The target is a bacterial DUF4248 domain-containing protein.

Target sequence (residues written without a prefix): MEDFINRSYTKKELGLMYFPESMPRTAVNHLMSWIRRCQPLWDELQEMGYEKTCKSFTPKQVKAIIDNLGEPGY

Starting antibody Fv (heavy chain H:, light chain L:, each numbered sequentially): VH: QVQLVQSGSELKKPGASVKVSCKASGYTFTDYAMHWVRQAPGQGLEWMGWIITLFGFTTYADDFKGRFVFSLDTSVSTAYLQISSLKAEDTAVYYCARLEYFDESSDYWGQGTLVTVSS VL: DIVMTQSPLSLPVTPGEPASISCKSSQSLFHPFLGGNLLAWYLQKPGQSPQLLIYWASKRASGVPDRFSGSGSGTDFTLKISRVEAEDVGVYYCKQYRGLSAFGQGTKLEIK

Folding the sequences together gives this model.
């Protein structure tokens, strides 16, 4: 069984891991919309320095996403 | 026109390896994941897994972890399935497929590649 | 893993009559964020590659005749053909894409 690797991912990478049957832009839009709907996660990411213009998540931000949304492929 | 063209049939002996190719045309290869599906003779479809063509991330169904490896050559818009240590039960038609349920809601399948493993 | 179970496995039908195929999943296919059931139906005609009929449990793919309809939610899903035609012969598969994808065993539709 392949374990999730906690590292930096681009929004496109992580989005496609959660939504692999969509184009990259749609996957990112779905991922970001899901994140914003989870208020504790959204607040946490902003406290960690998330900015809309960033193309990647830091490993710490990735861990927060996984802890709230579950691992991709769930 | 979207097309997925697979390599030709293979006849192999147990213990050998095979590499099936799937060449895509008519679309931006890195915009869609590539799925692999197996169908043993007279049997149903089995989803084997996918490869995210943008960055080569692979996910395998449990029964296909180990001897089955997906790979890419994006310079020629081609996906590959490699099967090592072939067994008789690997005899099947192997399909590549572009499956999408959100934007275009469309599917495109290769013609299938028959791999026969016999003594 | 989500197990998909189809019934019947063989379905002989008189032309012009309706047909119904059941698909049950071991876990809910409803995605609470996406707001839909992540189930597809495929047809594999004799000697051909599979083709998509239905996605999101109930939406017809482009070019699919309206005599095909999908319904259901959660763990119970149905594909219906209102009036079977000779060209509908083949094997029908449900496929879940809520988790790691999986096909049902297939239902062979035949004209009797």
């Amino acid at each position: 069984m392949e374990d999730f690797i906690n590292r930096s991912y681009t929004k496109k990478e992580l989005g496609l891991m959660y939504f692999p049957e969509s184009m990259p832009r749609t996957a990112v839009n779905h991922l970001m919309s899901w994140i914003r709907r989870c208020q504790p996660l959204w607040d946490e990411l902003q406290e960690m320095g998330y900015e809309k213009t960033c193309k990647s998540f830091t490993p710490k931000q990735v861990k927060a996403i996984i802890d709230n949304l579950g691992e991709p492929g769930y | 026109q979207v097309q997925l063209v697979q390599s030709g049939s293979e006849l192999k002996k147990p213990g050998a390896s095979v590499k099936v190719s799937c060449k895509a045309s008519g679309y931006t290869f890195t915009d869609y994941a590539m799925h692999w599906v197996r169908q043993a003779p007279g049997q149903g479809l089995e989803w084997m897994g996918w490869i995210i063509t943008l960055f080569g991330f692979t996910t395998y169904a449990d029964d296909f972890k180990g001897r089955f490896v997906f790979s890419l050559d994006t310079s020629v818009s081609t996906a590959y399935l490699q099967i090592s240590s072939l067994k008789a039960e690997d005899t099947a038609v192997y399909y590549c497929a572009r499956l999408e349920y959100f934007d275009e809601s469309s599917d495109y399948w290769g013609q299938g590649t028959l791999v026969t493993v016999s003594s | 893993d989500i197990v998909m179970t189809q019934s019947p496995l063989s379905l002989p039908v008189t032309p012009g009559e309706p047909a119904s195929i059941s698909c049950k999943s071991s876990q809910s296919l409803f995605h609470p964020f996406l707001g839909g059931n992540l189930l597809a139906w495929y047809l594999q005609k004799p000697g051909q590659s599979p083709q998509l009929l239905i996605y999101w449990a109930s939406k017809r793919a482009s070019g699919v005749p309206d005599r095909f309809s999908g319904s259901g939610s959660g763990t119970d899903f149905t594909l219906k053909i209102s009036r079977v035609e000779a060209e509908d012969v083949g094997v029908y598969y449900c496929k879940q894409y809520r988790g790691l994808s999986a096909f049902g065993q297939g239902t062979k539709l035949e004209i009797k």

Every structure and binding verdict here comes from computation, not experiment.

## Candidate 1

Problem: Where do H:Y32R, H:F55Y, H:F57D and L:G99D together place predicted binding relative to the template, the best design so far?

Solution: Far behind, with no reliable pose. In the template, H:Y32 rests on M23, H:F55 on E13 and M17, and H:F57 on M17, while L:G99 grazes G73. Added polarity around M17 may hurt, but no swap is isolated.

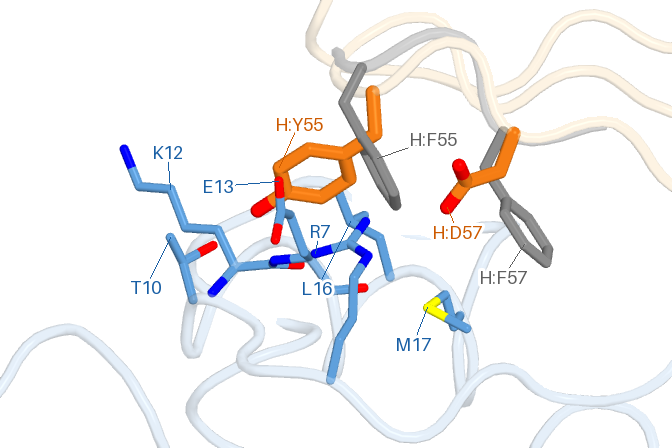
H:F55Y and H:F57D overlaid on the earlier pose near E13, L16 and M17, with old side chains gray, new ones orange and target residues blue. Each close-up shows one of several predicted models, with close polar atoms joined by dashes; the text counts only contacts that most of the models share.

## Candidate 2

Problem: What's the computed verdict on H:D31V, H:W50V, H:Y101H and H:D103L?

Solution: Strongly unfavorable, and the pose is uncertain. The original residues touch M23 (H:D31), cover P20 (H:W50), and hydrogen-bond to E21's backbone (H:Y101) and to T26 and M23's backbone (H:D103). Valine covers less than tryptophan, and leucine's side chain cannot hydrogen-bond; either could contribute.

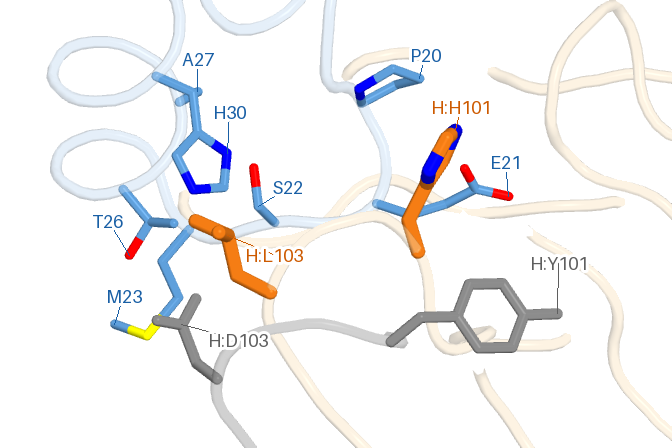
H:D103L and H:Y101H overlaid on the earlier pose near E21, M23 and T26.

## Candidate 3

Problem: After H:Y32I, H:L54G, H:F102E and L:F33V, is predicted binding more or less avid?

Solution: Apparently neither, so the template stays. H:G54 gives up K12 and L16, L:V33 gives up F19 and H30, and H:D103 leaves T26. However, H:I32 adds S22, and H:E102 hydrogen-bonds to S22 and H30, which phenylalanine only touched. Gains may offset losses.

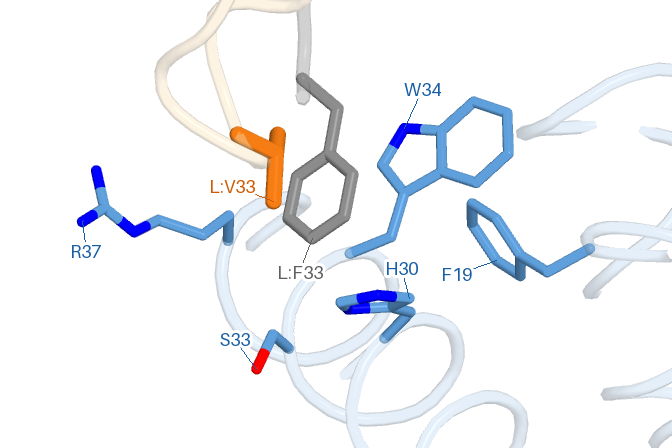
L:F33V beside F19, H30, S33, W34 and R37.

## Candidate 4

Problem: Pick the word for modelled binding with H:L99I, H:E100D, H:F102Y and L:Y97W: stronger or weaker?

Solution: Stronger, and this becomes the template. H:I99 and L:W97 pack against E21, which their predecessors only brushed, although H:H35 loses it. H:Y102 keeps E21, S22 and H30, and H:D100 remains marginal. A snugger fit around E21 may explain the group's gain.

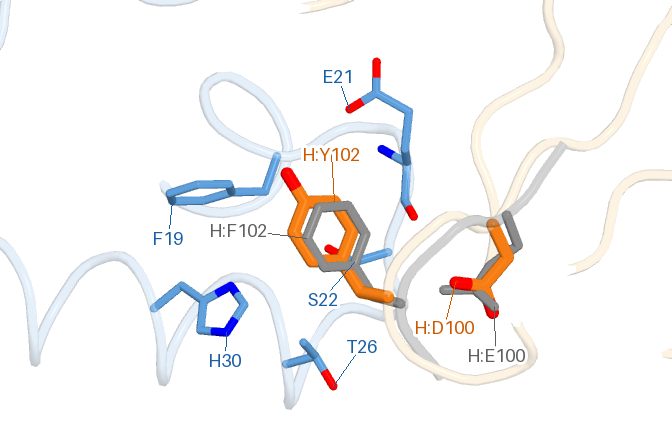
H:F102Y and H:E100D near E21, S22 and H30.

## Candidate 5

Problem: Where does H:F55R stand against the template in predicted binding?

Solution: Far behind, without a trustworthy pose. This CDR-H2 phenylalanine lies against E13 and M17. Arginine might seem a good partner for acidic E13, but the site appears to prefer a nonpolar ring.

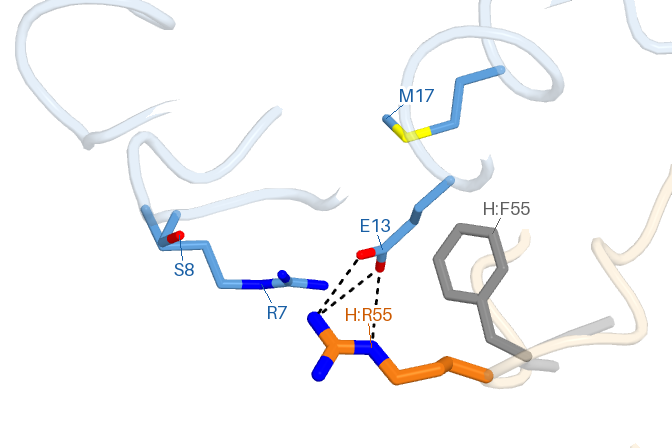
H:F55R with R7, E13 and M17.

## Candidate 6

Problem: What's the computed binding verdict on L:L34V?

Solution: Indifferent, so it is not kept. The shorter CDR-L1 side chain holds F19 but no longer reaches H30, suggesting that this particular contact is dispensable.

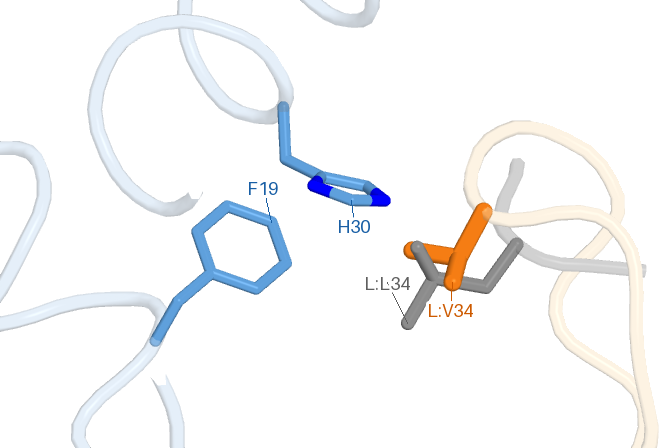
L:L34V beside F19 and H30.

## Candidate 7

Problem: Do H:W50Y, H:T58V, H:D100W and L:G99R make expected binding more or less avid?

Solution: Less avid, it seems. H:Y50 still covers P20, H:V58 loses a faint E2 contact, and L:R99 hydrogen-bonds to Y74's backbone. H:W100 now presses on S22 and M23, while H:D103 loses T26. The tryptophan may crowd CDR-H3, though it is not tested alone.

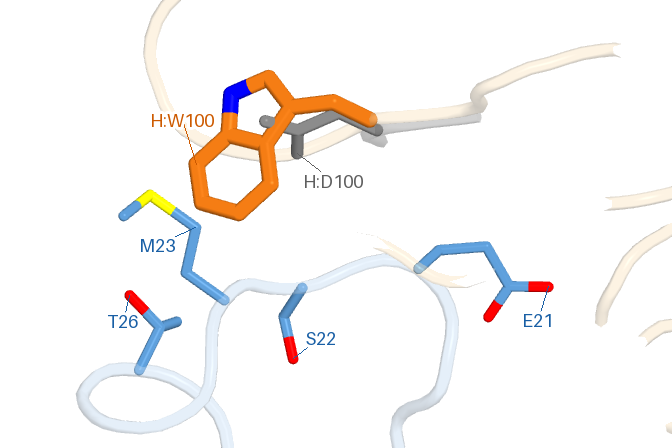
H:D100W near S22, M23 and T26.

## Candidate 8

Problem: With H:I52Y, H:F55Y, H:D100Y and L:W97R, is predicted binding stronger or weaker?

Solution: Much weaker, and no dependable pose emerges. In the template, H:I52 and H:F55 meet the nonpolar L16/M17 patch, L:W97 packs against E21, and H:D100 skims E21 and S22. The tyrosines may be too bulky or polar, but blame cannot be assigned.

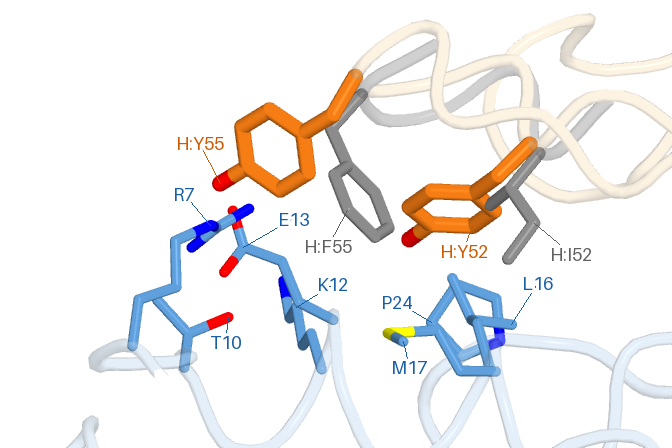
H:I52Y and H:F55Y overlaid on the earlier pose near E13, L16 and M17.

## Candidate 9

Problem: Where does the reversal H:I99L leave modelled binding?

Solution: Level with the template, which keeps isoleucine. Both isomers pack against E21 here, so candidate 4's gain probably owes more to its other swaps.

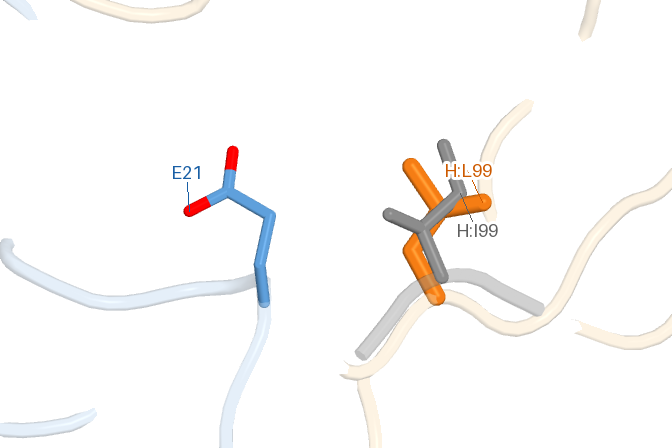
H:I99L beside E21.

## Candidate 10

Problem: What's the verdict on L:G99Y?

Solution: Favorable: stronger predicted binding, and a new template. Glycine in CDR-L3 hardly reaches Y74, the target's last residue, whereas tyrosine packs against it. The ring plausibly buries surface that glycine leaves open.

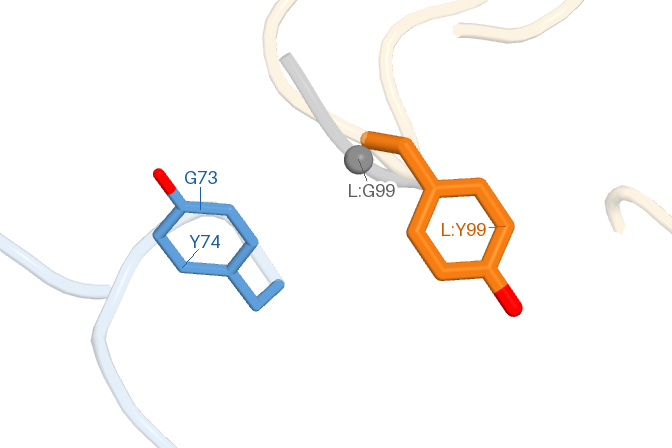
L:G99Y beside G73 and Y74.

## Candidate 11

Problem: After L:H31N, L:P32S, L:L34F and L:W97F, is computed binding more or less avid?

Solution: Far less avid, it seems. L:N31 loses histidine's contact with W34. L:F34 keeps F19 and H30, but neighboring L:F33 loses H30. Position L:97 only grazes E21 either way. L:P32 has no steady contact, yet its rigidity may shape CDR-L1, so a disturbed loop is one possible cause.

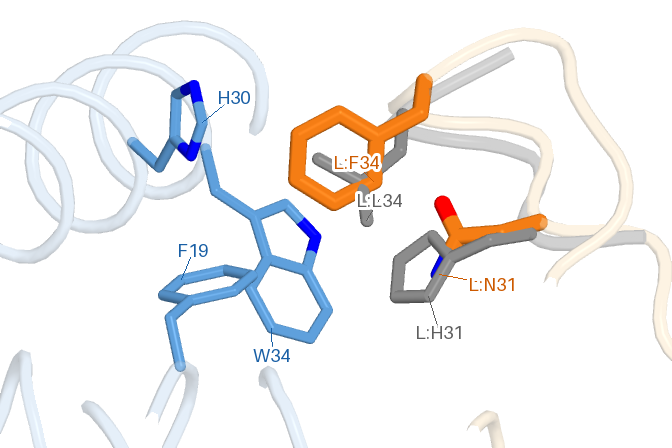
L:L34F and L:H31N near F19, H30 and W34.

## Candidate 12

Problem: Stronger or weaker: what is predicted for H:Y32N, H:I52L, H:D100S and H:D103F?

Solution: Much weaker. H:L52 adds P20 and H:S100 hydrogen-bonds to E21's backbone, but H:N32 loosens from M23 and H:F103 forfeits aspartate's hydrogen bond to T26. These losses may add up; the T26 bond alone is an incomplete explanation, since candidate 3 loses it and stays level.

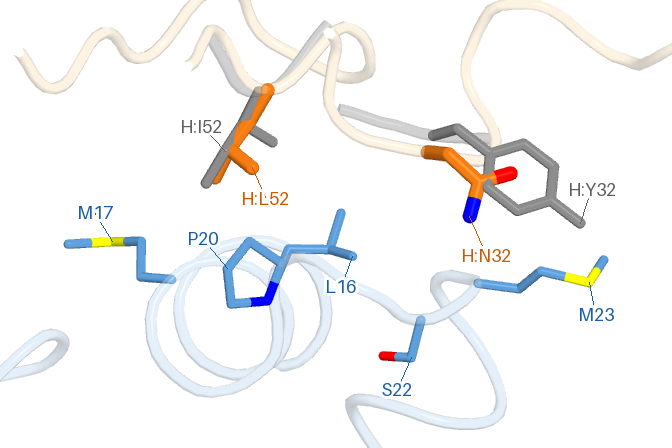
H:I52L and H:Y32N near L16, M17, P20 and M23.

## Candidate 13

Problem: Where does H:Y32H stand in predicted binding?

Solution: Ahead, and it becomes the template. Histidine in CDR-H1 packs against M23 as tyrosine does. H:D31 shifts from P24 to M23, and H:D103 gains packing and a hydrogen bond to M23's backbone, although H:I99 loses E21. The smaller ring may let its neighbors settle around M23.

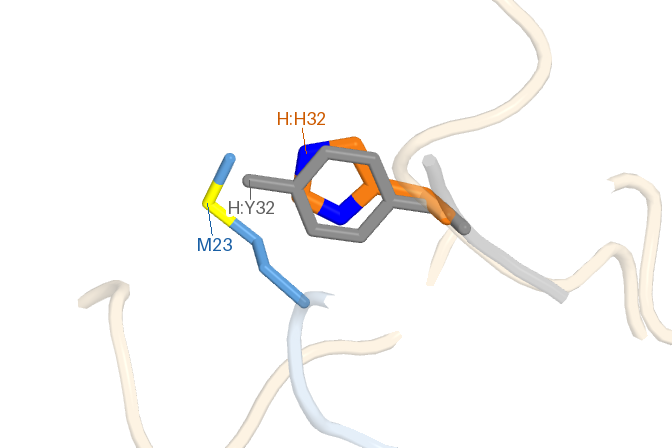
H:Y32H beside M23.

## Candidate 14

Problem: What's the modelled binding verdict on H:Y102R?

Solution: Strongly unfavorable. Of tyrosine's partners E21, S22 and H30, arginine keeps only S22. The backbone bond from H:Y101 to E21 disappears, as does H:D103's hold on M23. Phenylalanine, tyrosine and glutamate all reach H30 from here, so a long, positive side chain may fit poorly and unsettle CDR-H3.

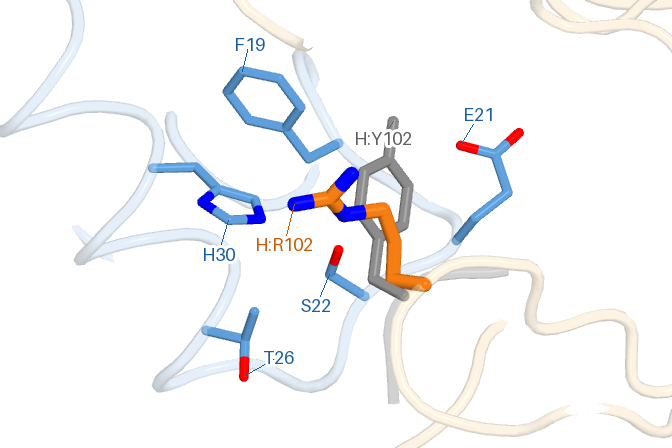
H:Y102R near E21, S22 and H30.

## Candidate 15

Problem: After H:F57D, is expected binding more or less avid?

Solution: Far less avid, it seems. Phenylalanine lies against M17, which aspartate scarcely reaches. A short, charged group is likely a poor cover for methionine, and this swap may also contribute to candidate 1's result.

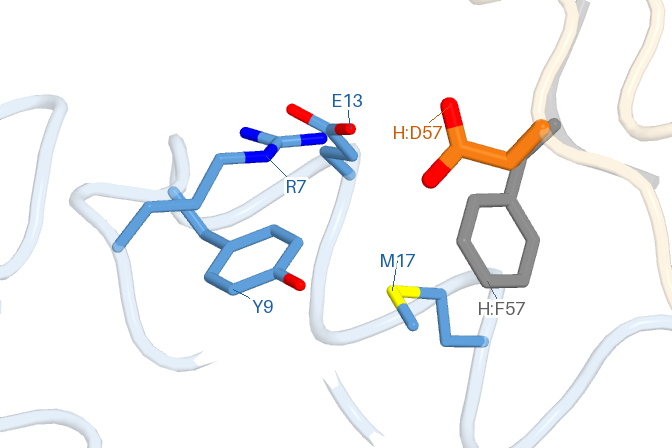
H:F57D near E13 and M17.

## Candidate 16

Problem: Is predicted binding stronger or weaker with H:D31N?

Solution: Neither; it is about equal, and aspartate stays. Asparagine keeps M23 and adds P24, suggesting that the negative charge matters little here.

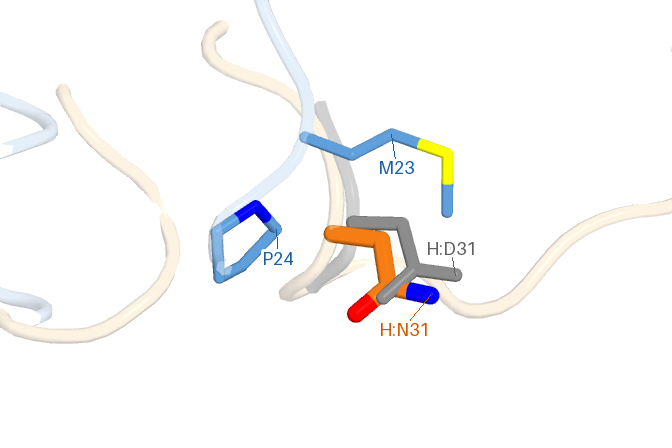
H:D31N beside M23 and P24.

## Candidate 17

Problem: Where does H:T59K stand in computed binding?

Solution: Level, so the template is unchanged. Threonine brushes E2, and lysine only skims E2, P72 and G73, forming no salt bridge. L:L100 loses its backbone hydrogen bond to G73 at little apparent cost.

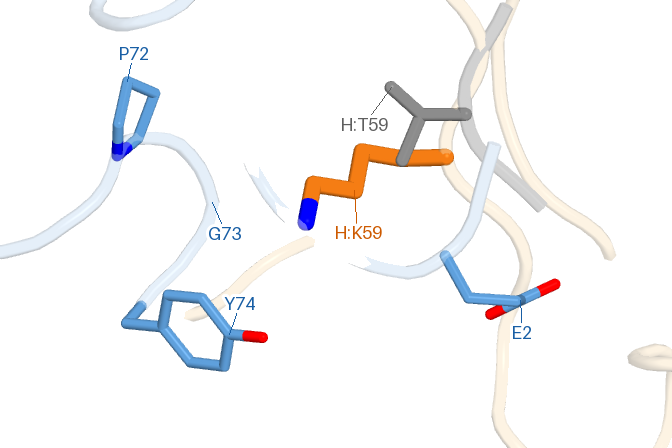
H:T59K near E2, P72 and G73.

## What the predictions favor

The best design is candidate 13, carrying H:Y32H, H:L99I, H:E100D, H:F102Y, L:Y97W and L:G99Y. Its interface is confidently modelled, and its predicted binding is far better than the start's.

Final sequence: VH: QVQLVQSGSELKKPGASVKVSCKASGYTFTDHAMHWVRQAPGQGLEWMGWIITLFGFTTYADDFKGRFVFSLDTSVSTAYLQISSLKAEDTAVYYCARIDYYDESSDYWGQGTLVTVSS VL: DIVMTQSPLSLPVTPGEPASISCKSSQSLFHPFLGGNLLAWYLQKPGQSPQLLIYWASKRASGVPDRFSGSGSGTDFTLKISRVEAEDVGVYYCKQWRYLSAFGQGTKLEIK

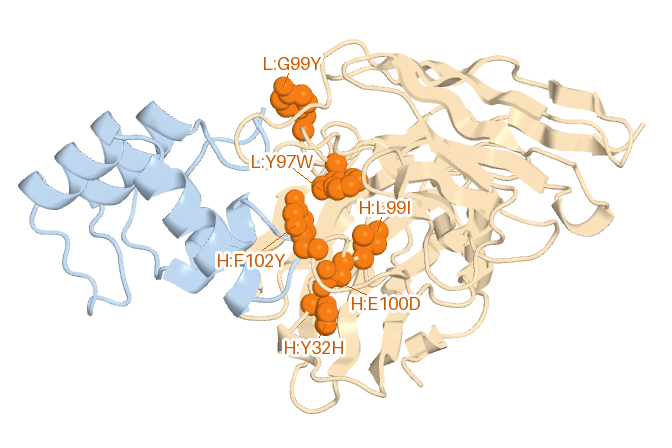
The final complex, target pale blue and binder pale orange, with side chains that differ from the start as orange spheres.

The predictions favor nonpolar cover for the target's L16, M17 and P20, supplied by H:W50, H:I52, H:F55 and H:F57. The two phenylalanines have the clearest support from single swaps.

Along E21 to T26, they favor close packing and hydrogen bonds: H:Y101 pairing with E21's backbone, H:Y102 spanning E21, S22 and H30, the compact ring of H:H32 on M23, and H:D103 bonding to M23 and T26. In the light chain, L:Y99 offers Y74 an aromatic partner, while L:H31 and L:F33 cover the surface around W34, though neither is tested alone.

Conservative swaps at H:31, H:99 and L:34, or lysine at H:59, change predicted binding little. Avoid arginine at H:55 or H:102 and aspartate at H:57, and be cautious with bulky rings at H:100 or nonpolar replacements for H:D103, which appear only in groups that fare worse.